# A helical minibinder on a Mytilus C-type lectin domain

The surface covered by the binder on this C-type lectin domain-containing protein from Mytilus had two parts: a highly charged helix bearing an exposed phenylalanine, and neighboring loops that mixed acidic and hydrophobic residues. The binder, 65 residues long, laid two helices across both.

Target sequence: MKLFILLVFVMAADALDSCYTNQERKNIAELQNHILAFTKSVNTLKTGLKSKHTVWNGGCKKGWKPFRDHCYHLVQDKKTWFESERFCKKEGSSLVNVDDIDENNWLQSQFKVVSIFWLGITDGDLKHWINAVDYAPTKYFHWASGEPGNVGENCGMLQTTDGKWHDFPCGTQYHPFVCKKDVR

Starting binder sequence: MSEDDEIFKLLQRIFKLFSKLKAEVKKSGDEKAIERYRKAFKSYMEKRKEFYEKEAKKEKKKRKR

This is the structural model for those sequences.
Amino acid sequence: MKLFILLVFVMAADALDSCYTNQERKNIAELQNHILAFTKSVNTLKTGLKSKHTVWNGGCKKGWKPFRDHCYHLVQDKKTWFESERFCKKEGSSLVNVDDIDENNWLQSQFKVVSIFWLGITDGDLKHWINAVDYAPTKYFHWASGEPGNVGENCGMLQTTDGKWHDFPCGTQYHPFVCKKDVR
Amino acid sequence: MSEDDEIFKLLQRIFKLFSKLKAEVKKSGDEKAIERYRKAFKSYMEKRKEFYEKEAKKEKKKRKR
């Protein structure tokens, strides 16, 4: 929406150069100011609604499992890493990032119904693996011996049999995945 | 196929191109090429983030209203 509104302003500015009177330019500028004021009002309302919805007193929605201050959801439908990231983002979540060994062990134990699932990490940056949640460098790893294996488009997976991580092509492999979101 | 689906497919194809370029840049050992790659990749990831944010807004409106 924000980018779309910006594109409309650019096109309106181009039109002003070619056809409009001074009064029409003033009317367009006034309309633009009303759009900005409306946008501010919408953002204020969204902030108020977030405050009203922030009391997640240790609970998760139906179908989501709690651990610490987060909720987790296994999707057994097999998707590429990119499709999985997109699905999680649509749910207001991200592909799971793993912060420590305790979280890794919990994920392994809770989701043994599948043999392997996508993690929210990718090797797109030459220097770092990055998290899907915030695109920051990944800090905790639990790679199996000899992993990560190859250069190319790689994404991380957790194998539930041993809890160890593997790297697979992000765009050509289809697997279950786990979404993670804050309780709030 | 929707416009959002077409953009999503394009984002995946661009990531694949970055992966191919990554191999060549790494092989070169050229620090200037590495810096250009990382800057371009960061810009691509920002565009991907913008796409997901727009899509999540659409999904939230449809589901809650």

On the target, the helix presented Phe82, Glu83, Glu85, Arg86, Lys89, Lys90 and Glu91. The loops contributed the stretch from Thr122 to Lys127, along with Ile130, Tyr135, Gly152 and Glu153.

All structures were models, and every statement about binding came from a computed assessment of the interface, not from measurement. Each candidate was compared with the parent sequence, meaning the best design up to that point.

## The binder's periphery and helix 1

The first candidate, Leu17→Arg with Lys32→Glu, was predicted to bind more tightly. Neither position made lasting contact with the target before or after. The binder settled somewhat differently, but the contacts did not explain the gain. This candidate became the parent sequence.

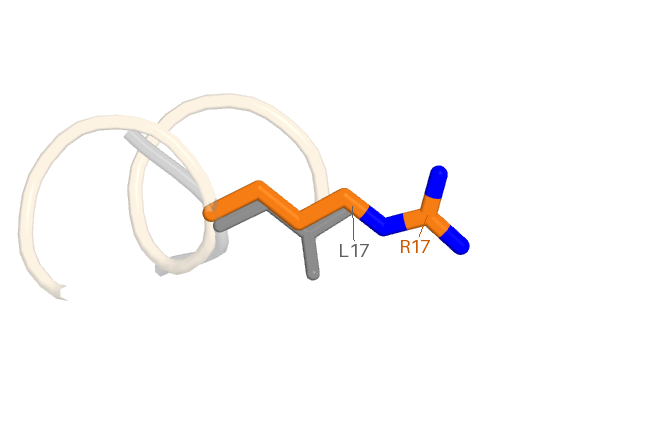
Leu17→Arg, with the old side chain gray and the new one orange; target residues, blue in the close-ups, are too distant to appear here. Each close-up shows one of several predicted models, with close polar atoms joined by dashes; a bond that most other predictions lack is treated as absent in the text.

Phe15→Arg with Lys22→Ser was predicted to be neutral and was not retained. Arg15 gave up the phenylalanine's contact with target Gly124 but stayed against Phe82, hydrogen-bonded to Thr122 and formed a salt bridge with Glu153. Ser22 still touched target Leu126, while losing the lysine's salt bridge to Asp123 and hydrogen bonds to the Asp123 and Gly152 backbones. Binder Arg38 also gained a hydrogen bond to the target Asp125 backbone, so polar gains may have offset the losses.

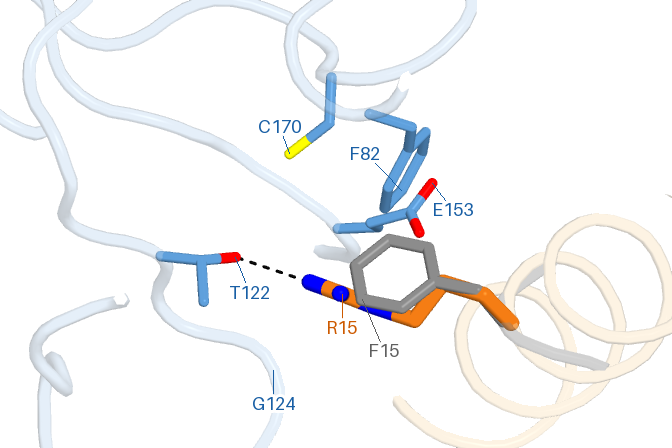
Phe15→Arg with target Phe82, Thr122, Gly124 and Glu153, the old binder overlaid on the new pose.

Asp4→Glu left predicted binding essentially unchanged. Both acids only grazed target Arg86, so the added length brought no new interaction, and the parent sequence stood.

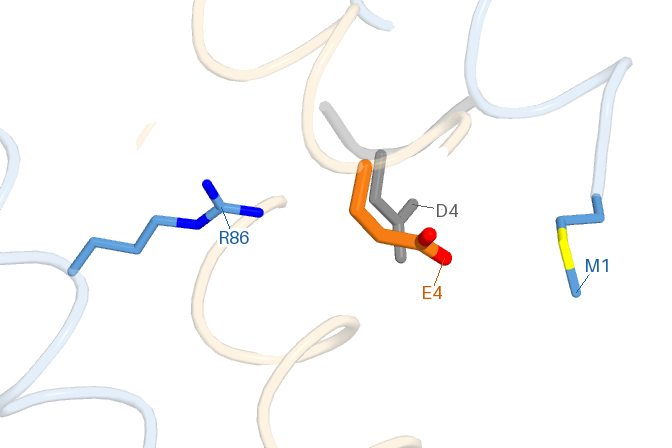
Asp4→Glu with target Met1 and Arg86, the old binder overlaid on the new pose.

## Helix 2 and its neighbors

Lys16→Leu with Lys49→Glu was computed to be neither favorable nor unfavorable. Glu49 stayed against target Tyr135, added a hydrogen bond to it and formed a salt bridge with Lys89. Meanwhile, binder positions 15 and 16 both lost touch with target Glu153, which may have canceled any benefit. Neither edit was kept.

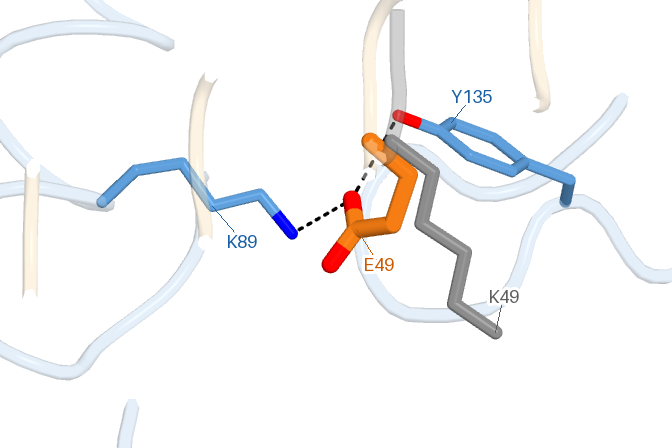
Lys49→Glu with target Lys89 and Tyr135.

Glu55→Asp with Arg63→Lys was predicted to impair binding and was discarded. The salt bridges survived, from position 55 to target Arg86 and Lys90 and from position 63 to target Glu91. However, the shorter Asp55 no longer lay against Arg86 and Lys90 as glutamate had. That lost packing was a plausible cause, although the edits were not separated.

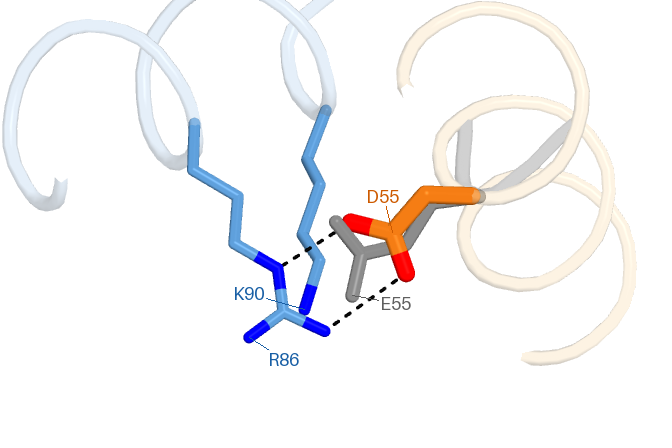
Glu55→Asp with target Arg86 and Lys90, the old binder overlaid on the new pose.

The candidate carrying Lys16→Pro and Phe41→Leu was predicted to bind far more weakly. Leu41 still met target Gly124 and Asp125 but no longer reached Ile130, and binder Lys22 lost its hydrogen bond to the target Gly152 backbone. Pro16 brushed target Glu153 as lysine had, but proline lacks the amide hydrogen that a helix needs and may have distorted helix 1. Either edit could have been responsible, and both were dropped.

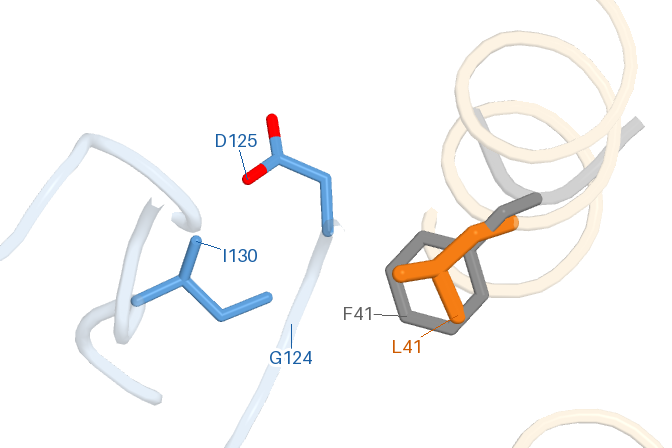
Phe41→Leu with target Gly124, Asp125 and Ile130.

Met45→Ala with Lys61→Glu, both on the binder, was predicted to be neutral and was not adopted. Position 61 stayed clear of the target. Ala45 lost target Ile130 but still touched Tyr135. Binder Lys49 left that tyrosine while binder Arg48 gained packing and a hydrogen bond there, perhaps making up for the smaller side chain.

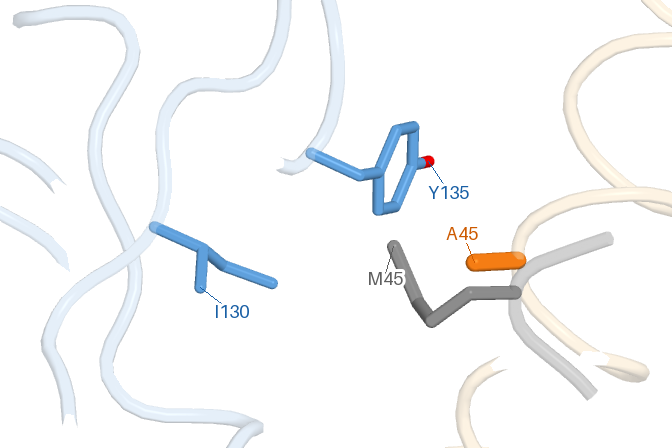
Met45→Ala with target Ile130 and Tyr135.

Asp5→Tyr with Phe41→Asn was computed to be strongly unfavorable and was rejected. No reliable bound arrangement emerged, so new contacts could not be assigned. Tyrosine lacked the charge that had paired Asp5 with target Arg86. Asparagine, small and polar, was probably a poor substitute for a ring that had covered target Gly124, Asp125 and Ile130.

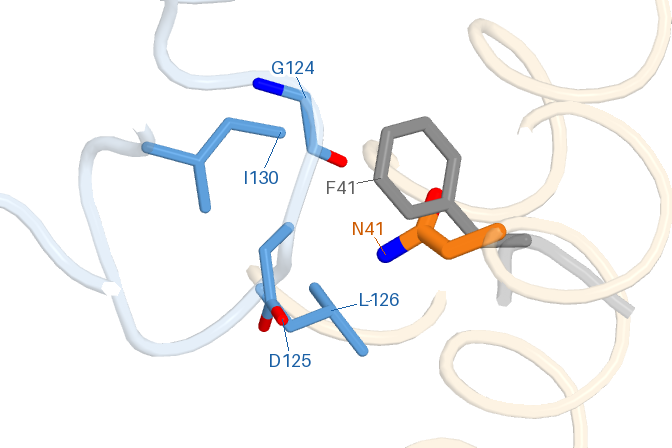
Phe41→Asn with target Gly124, Asp125, Leu126 and Ile130, the variant overlaid on the earlier pose.

Asp5→Glu with Arg48→Ala was predicted to destabilize the complex. Glu5 preserved the salt bridge to target Arg86, whereas Ala48 lost both the arginine's packing against target Phe82 and its salt bridge to Glu85. Binder Tyr52 also disengaged from Glu85. These losses suggested position 48 as the likelier cause, and the parent sequence was kept.

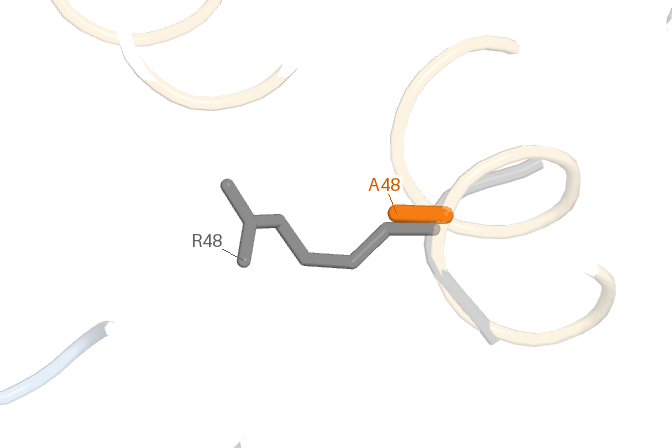
Arg48→Ala, the old binder overlaid on the new pose, with no target residue near enough to be drawn.

## The Leu126 loop and the target helix

For Tyr37→His with Met45→Ala, predicted binding was about the same as for the parent sequence, which stayed in place. His37 remained against target Leu126 without the tyrosine's hydrogen bond to the Gly124 backbone. Ala45 lost target Ile130 and only skimmed Tyr135. Neither that hydrogen bond nor the methionine's bulk appeared essential.

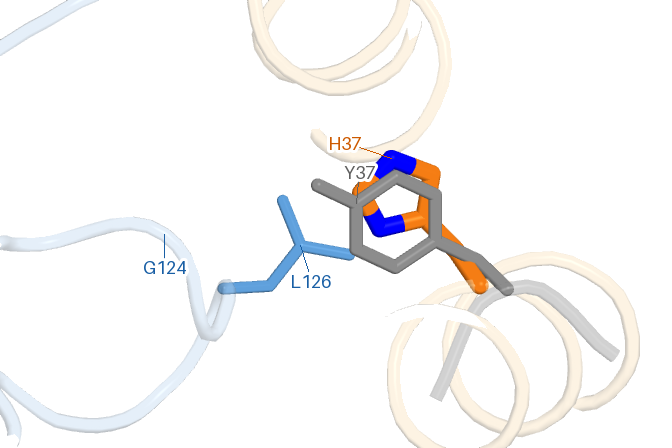
Tyr37→His with target Gly124 and Leu126.

Ile34→Trp with Arg63→Phe was predicted to be deleterious and was set aside. The larger Trp34 extended the contact from target Leu126 to Lys127. Phe63 escaped the arginine's proximity to the like-charged target Lys61, but also forfeited the salt bridge with Glu91. The lost charge pair or the added bulk beside the loop could have accounted for the result.

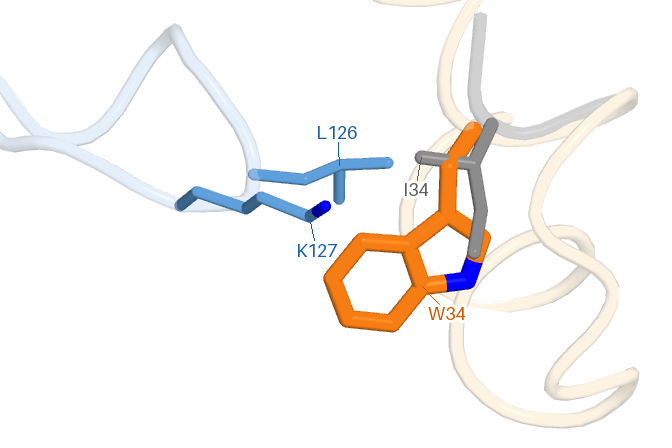
Ile34→Trp with target Leu126 and Lys127, the old binder overlaid on the new pose.

Lys22→Leu with Tyr52→Pro was predicted to impair binding severely, and the binder could not be placed with confidence. Leucine could not supply the lysine's polar bonds to target Asp123 and Gly152, though their loss had been tolerated in the Ser22 candidate. Proline was therefore more suspect: it could bend helix 2, and it removed a tyrosine that had hydrogen-bonded to target Glu85 and rested against Arg86 and Lys89. Neither edit was carried forward.

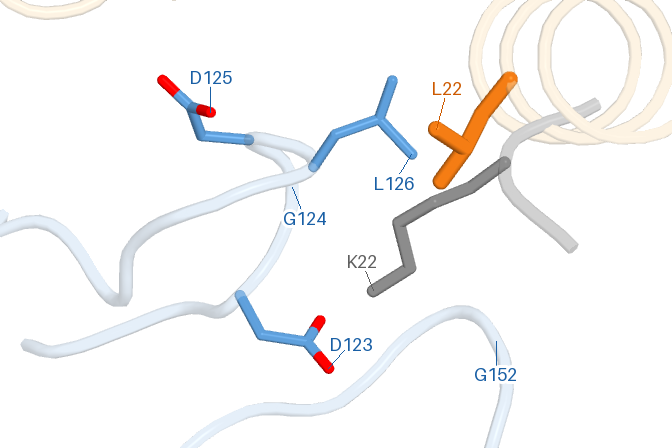
Lys22→Leu with target Asp123, Gly124, Asp125, Leu126 and Gly152, the variant overlaid on the earlier pose.

On its own, Phe8→Leu was predicted to destabilize the complex greatly, leaving no trustworthy pose, and was rejected. Phe8 had lain against target Phe82, Glu83 and Arg86. Because leucine is also hydrophobic, the result suggested that this site needed the size or flat face of the ring, which can pack against both aromatic and arginine side chains.

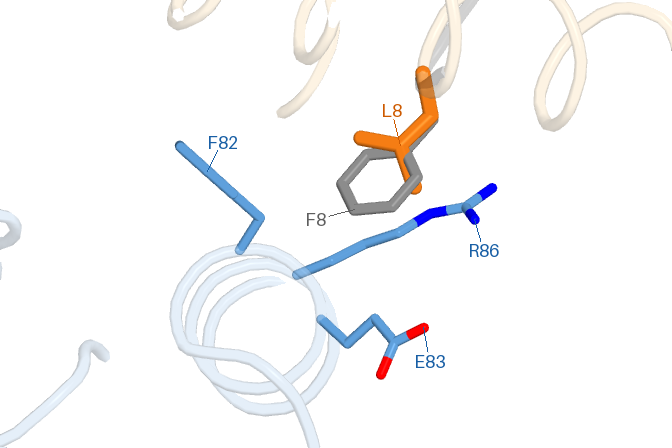
Phe8→Leu with target Phe82, Glu83 and Arg86, the variant overlaid on the earlier pose.

The charge reversal Glu59→Lys was predicted to be neutral. Glu59 had made only marginal contact with target Lys90, whereas Lys59 lay against it and formed a salt bridge with Glu91. Binder Arg63 lost its own bridge to Glu91, so one partner apparently just replaced another. The edit was not kept.

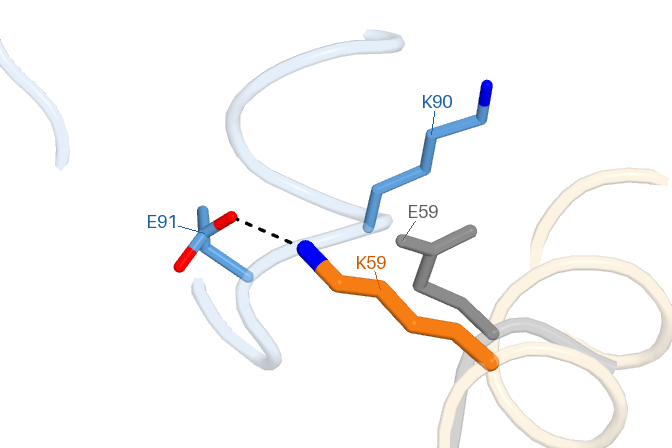
Glu59→Lys with target Lys90 and Glu91.

With Tyr37→Phe and Glu55→Ala, the binder was predicted to bind much more weakly. Phe37 kept target Leu126 but lost the hydrogen bond to the Gly124 backbone. Ala55 lost all contact with target Arg86 and Lys90, salt bridges included. Since the His37 candidate had tolerated losing the same hydrogen bond, removal of Glu55 was the more probable cause. The parent sequence was unchanged.

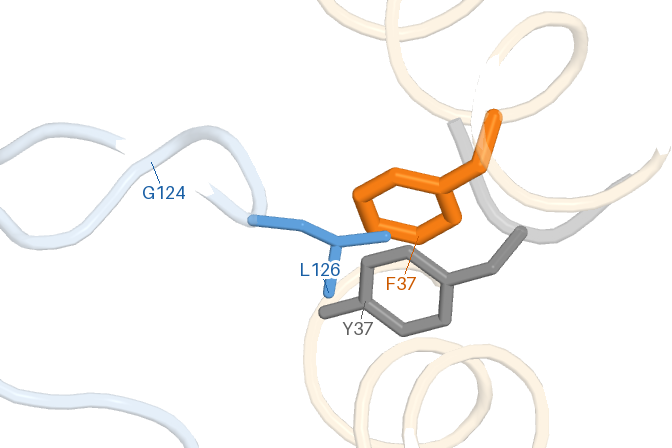
Tyr37→Phe with target Gly124 and Leu126.

## Helix 1 and the edges of the site

Ile14→Asn was predicted to improve binding. Neither side chain engaged the target consistently, so the contacts offered no explanation. The edit was carried into a new parent sequence.

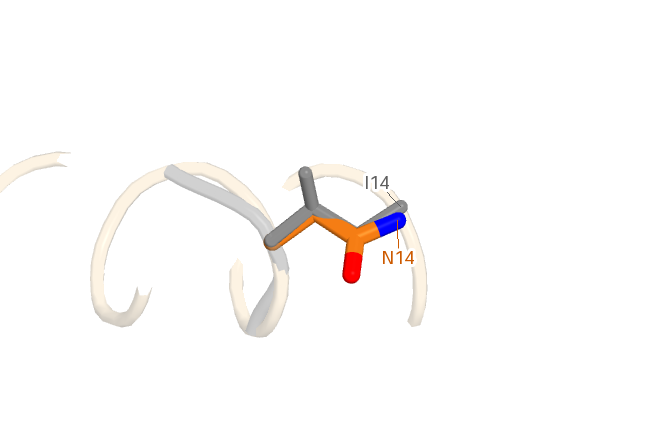
Ile14→Asn, with no target residue near enough to be drawn.

Lys16→His with Ile34→Ala was predicted to stabilize the complex. His16 hydrogen-bonded to target Glu153, which lysine had scarcely reached. Ala34 largely withdrew from target Leu126, while binder Arg38 came to rest against that leucine and gave up its salt bridge with Asp125. The new hydrogen bond or the repacking could have helped, and both edits entered the parent sequence.

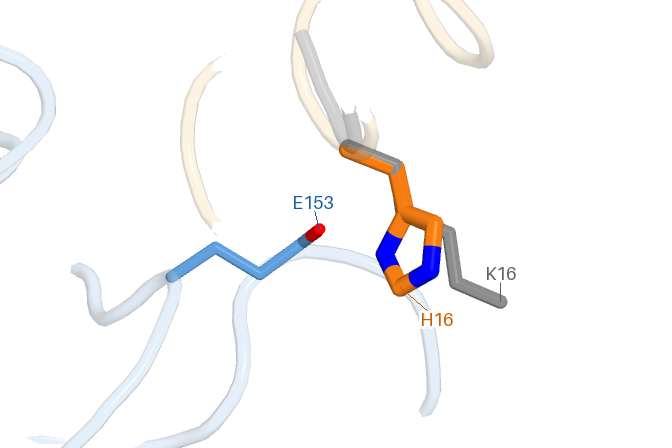
Lys16→His with target Glu153, the old binder overlaid on the new pose.

Phe8→Asp with Tyr37→Ile was computed to be highly unfavorable, gave no dependable model of the complex and was discarded. Aspartate replaced the ring that had covered target Phe82, Glu83 and Arg86 with a small acid, possibly repelled by Glu83. Isoleucine removed the ring and hydroxyl that had met target Leu126 and Gly124. The earlier Leu8 result suggested that losing Phe8 could have been enough.

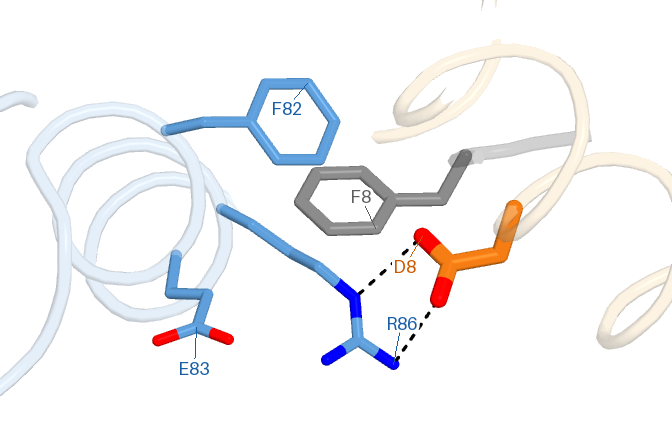
Phe8→Asp with target Phe82, Glu83 and Arg86.

## What the target surface favored

The best design carried Ile14→Asn, Lys16→His, Leu17→Arg, Lys32→Glu and Ile34→Ala. It was predicted to bind far more tightly than the starting binder, with a confidently modelled interface.

Final binder sequence: MSEDDEIFKLLQRNFHRFSKLKAEVKKSGDEEAAERYRKAFKSYMEKRKEFYEKEAKKEKKKRKR

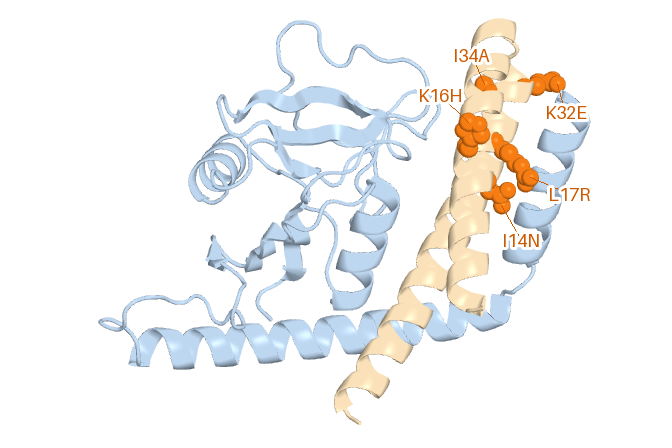
The final complex, with the target pale blue, the binder pale orange and the side chains that differ from the start as orange spheres.

On the target helix, the predictions favored an aromatic ring at binder position 8, against Phe82 and Arg86; this was the only requirement shown by a lone edit. Paired edits supported complementary charges with enough length to pack as well, namely binder Arg48 at target Glu85 and binder Glu55 at target Arg86 and Lys90. Binder Asp5, Tyr52 and Arg63 completed this side, although their individual contributions were not isolated.

Over the loops, the predictions favored binder Phe41 across target Gly124, Asp125 and Ile130, and the combination of a hydrogen-bonding histidine at position 16, facing target Glu153, with a small residue at position 34, beside target Leu126. Binder positions 15, 22, 37 and 45 each tolerated a substitution within a paired edit. Polar or charged residues were favored at the noncontacting positions 14, 17 and 32, for reasons the interface did not reveal.

The predictions argued against candidates that put proline within the helices, shrank Phe8 or Phe41, or shortened Arg48 or Glu55. New salt bridges brought no predicted gain when other contacts were lost in exchange.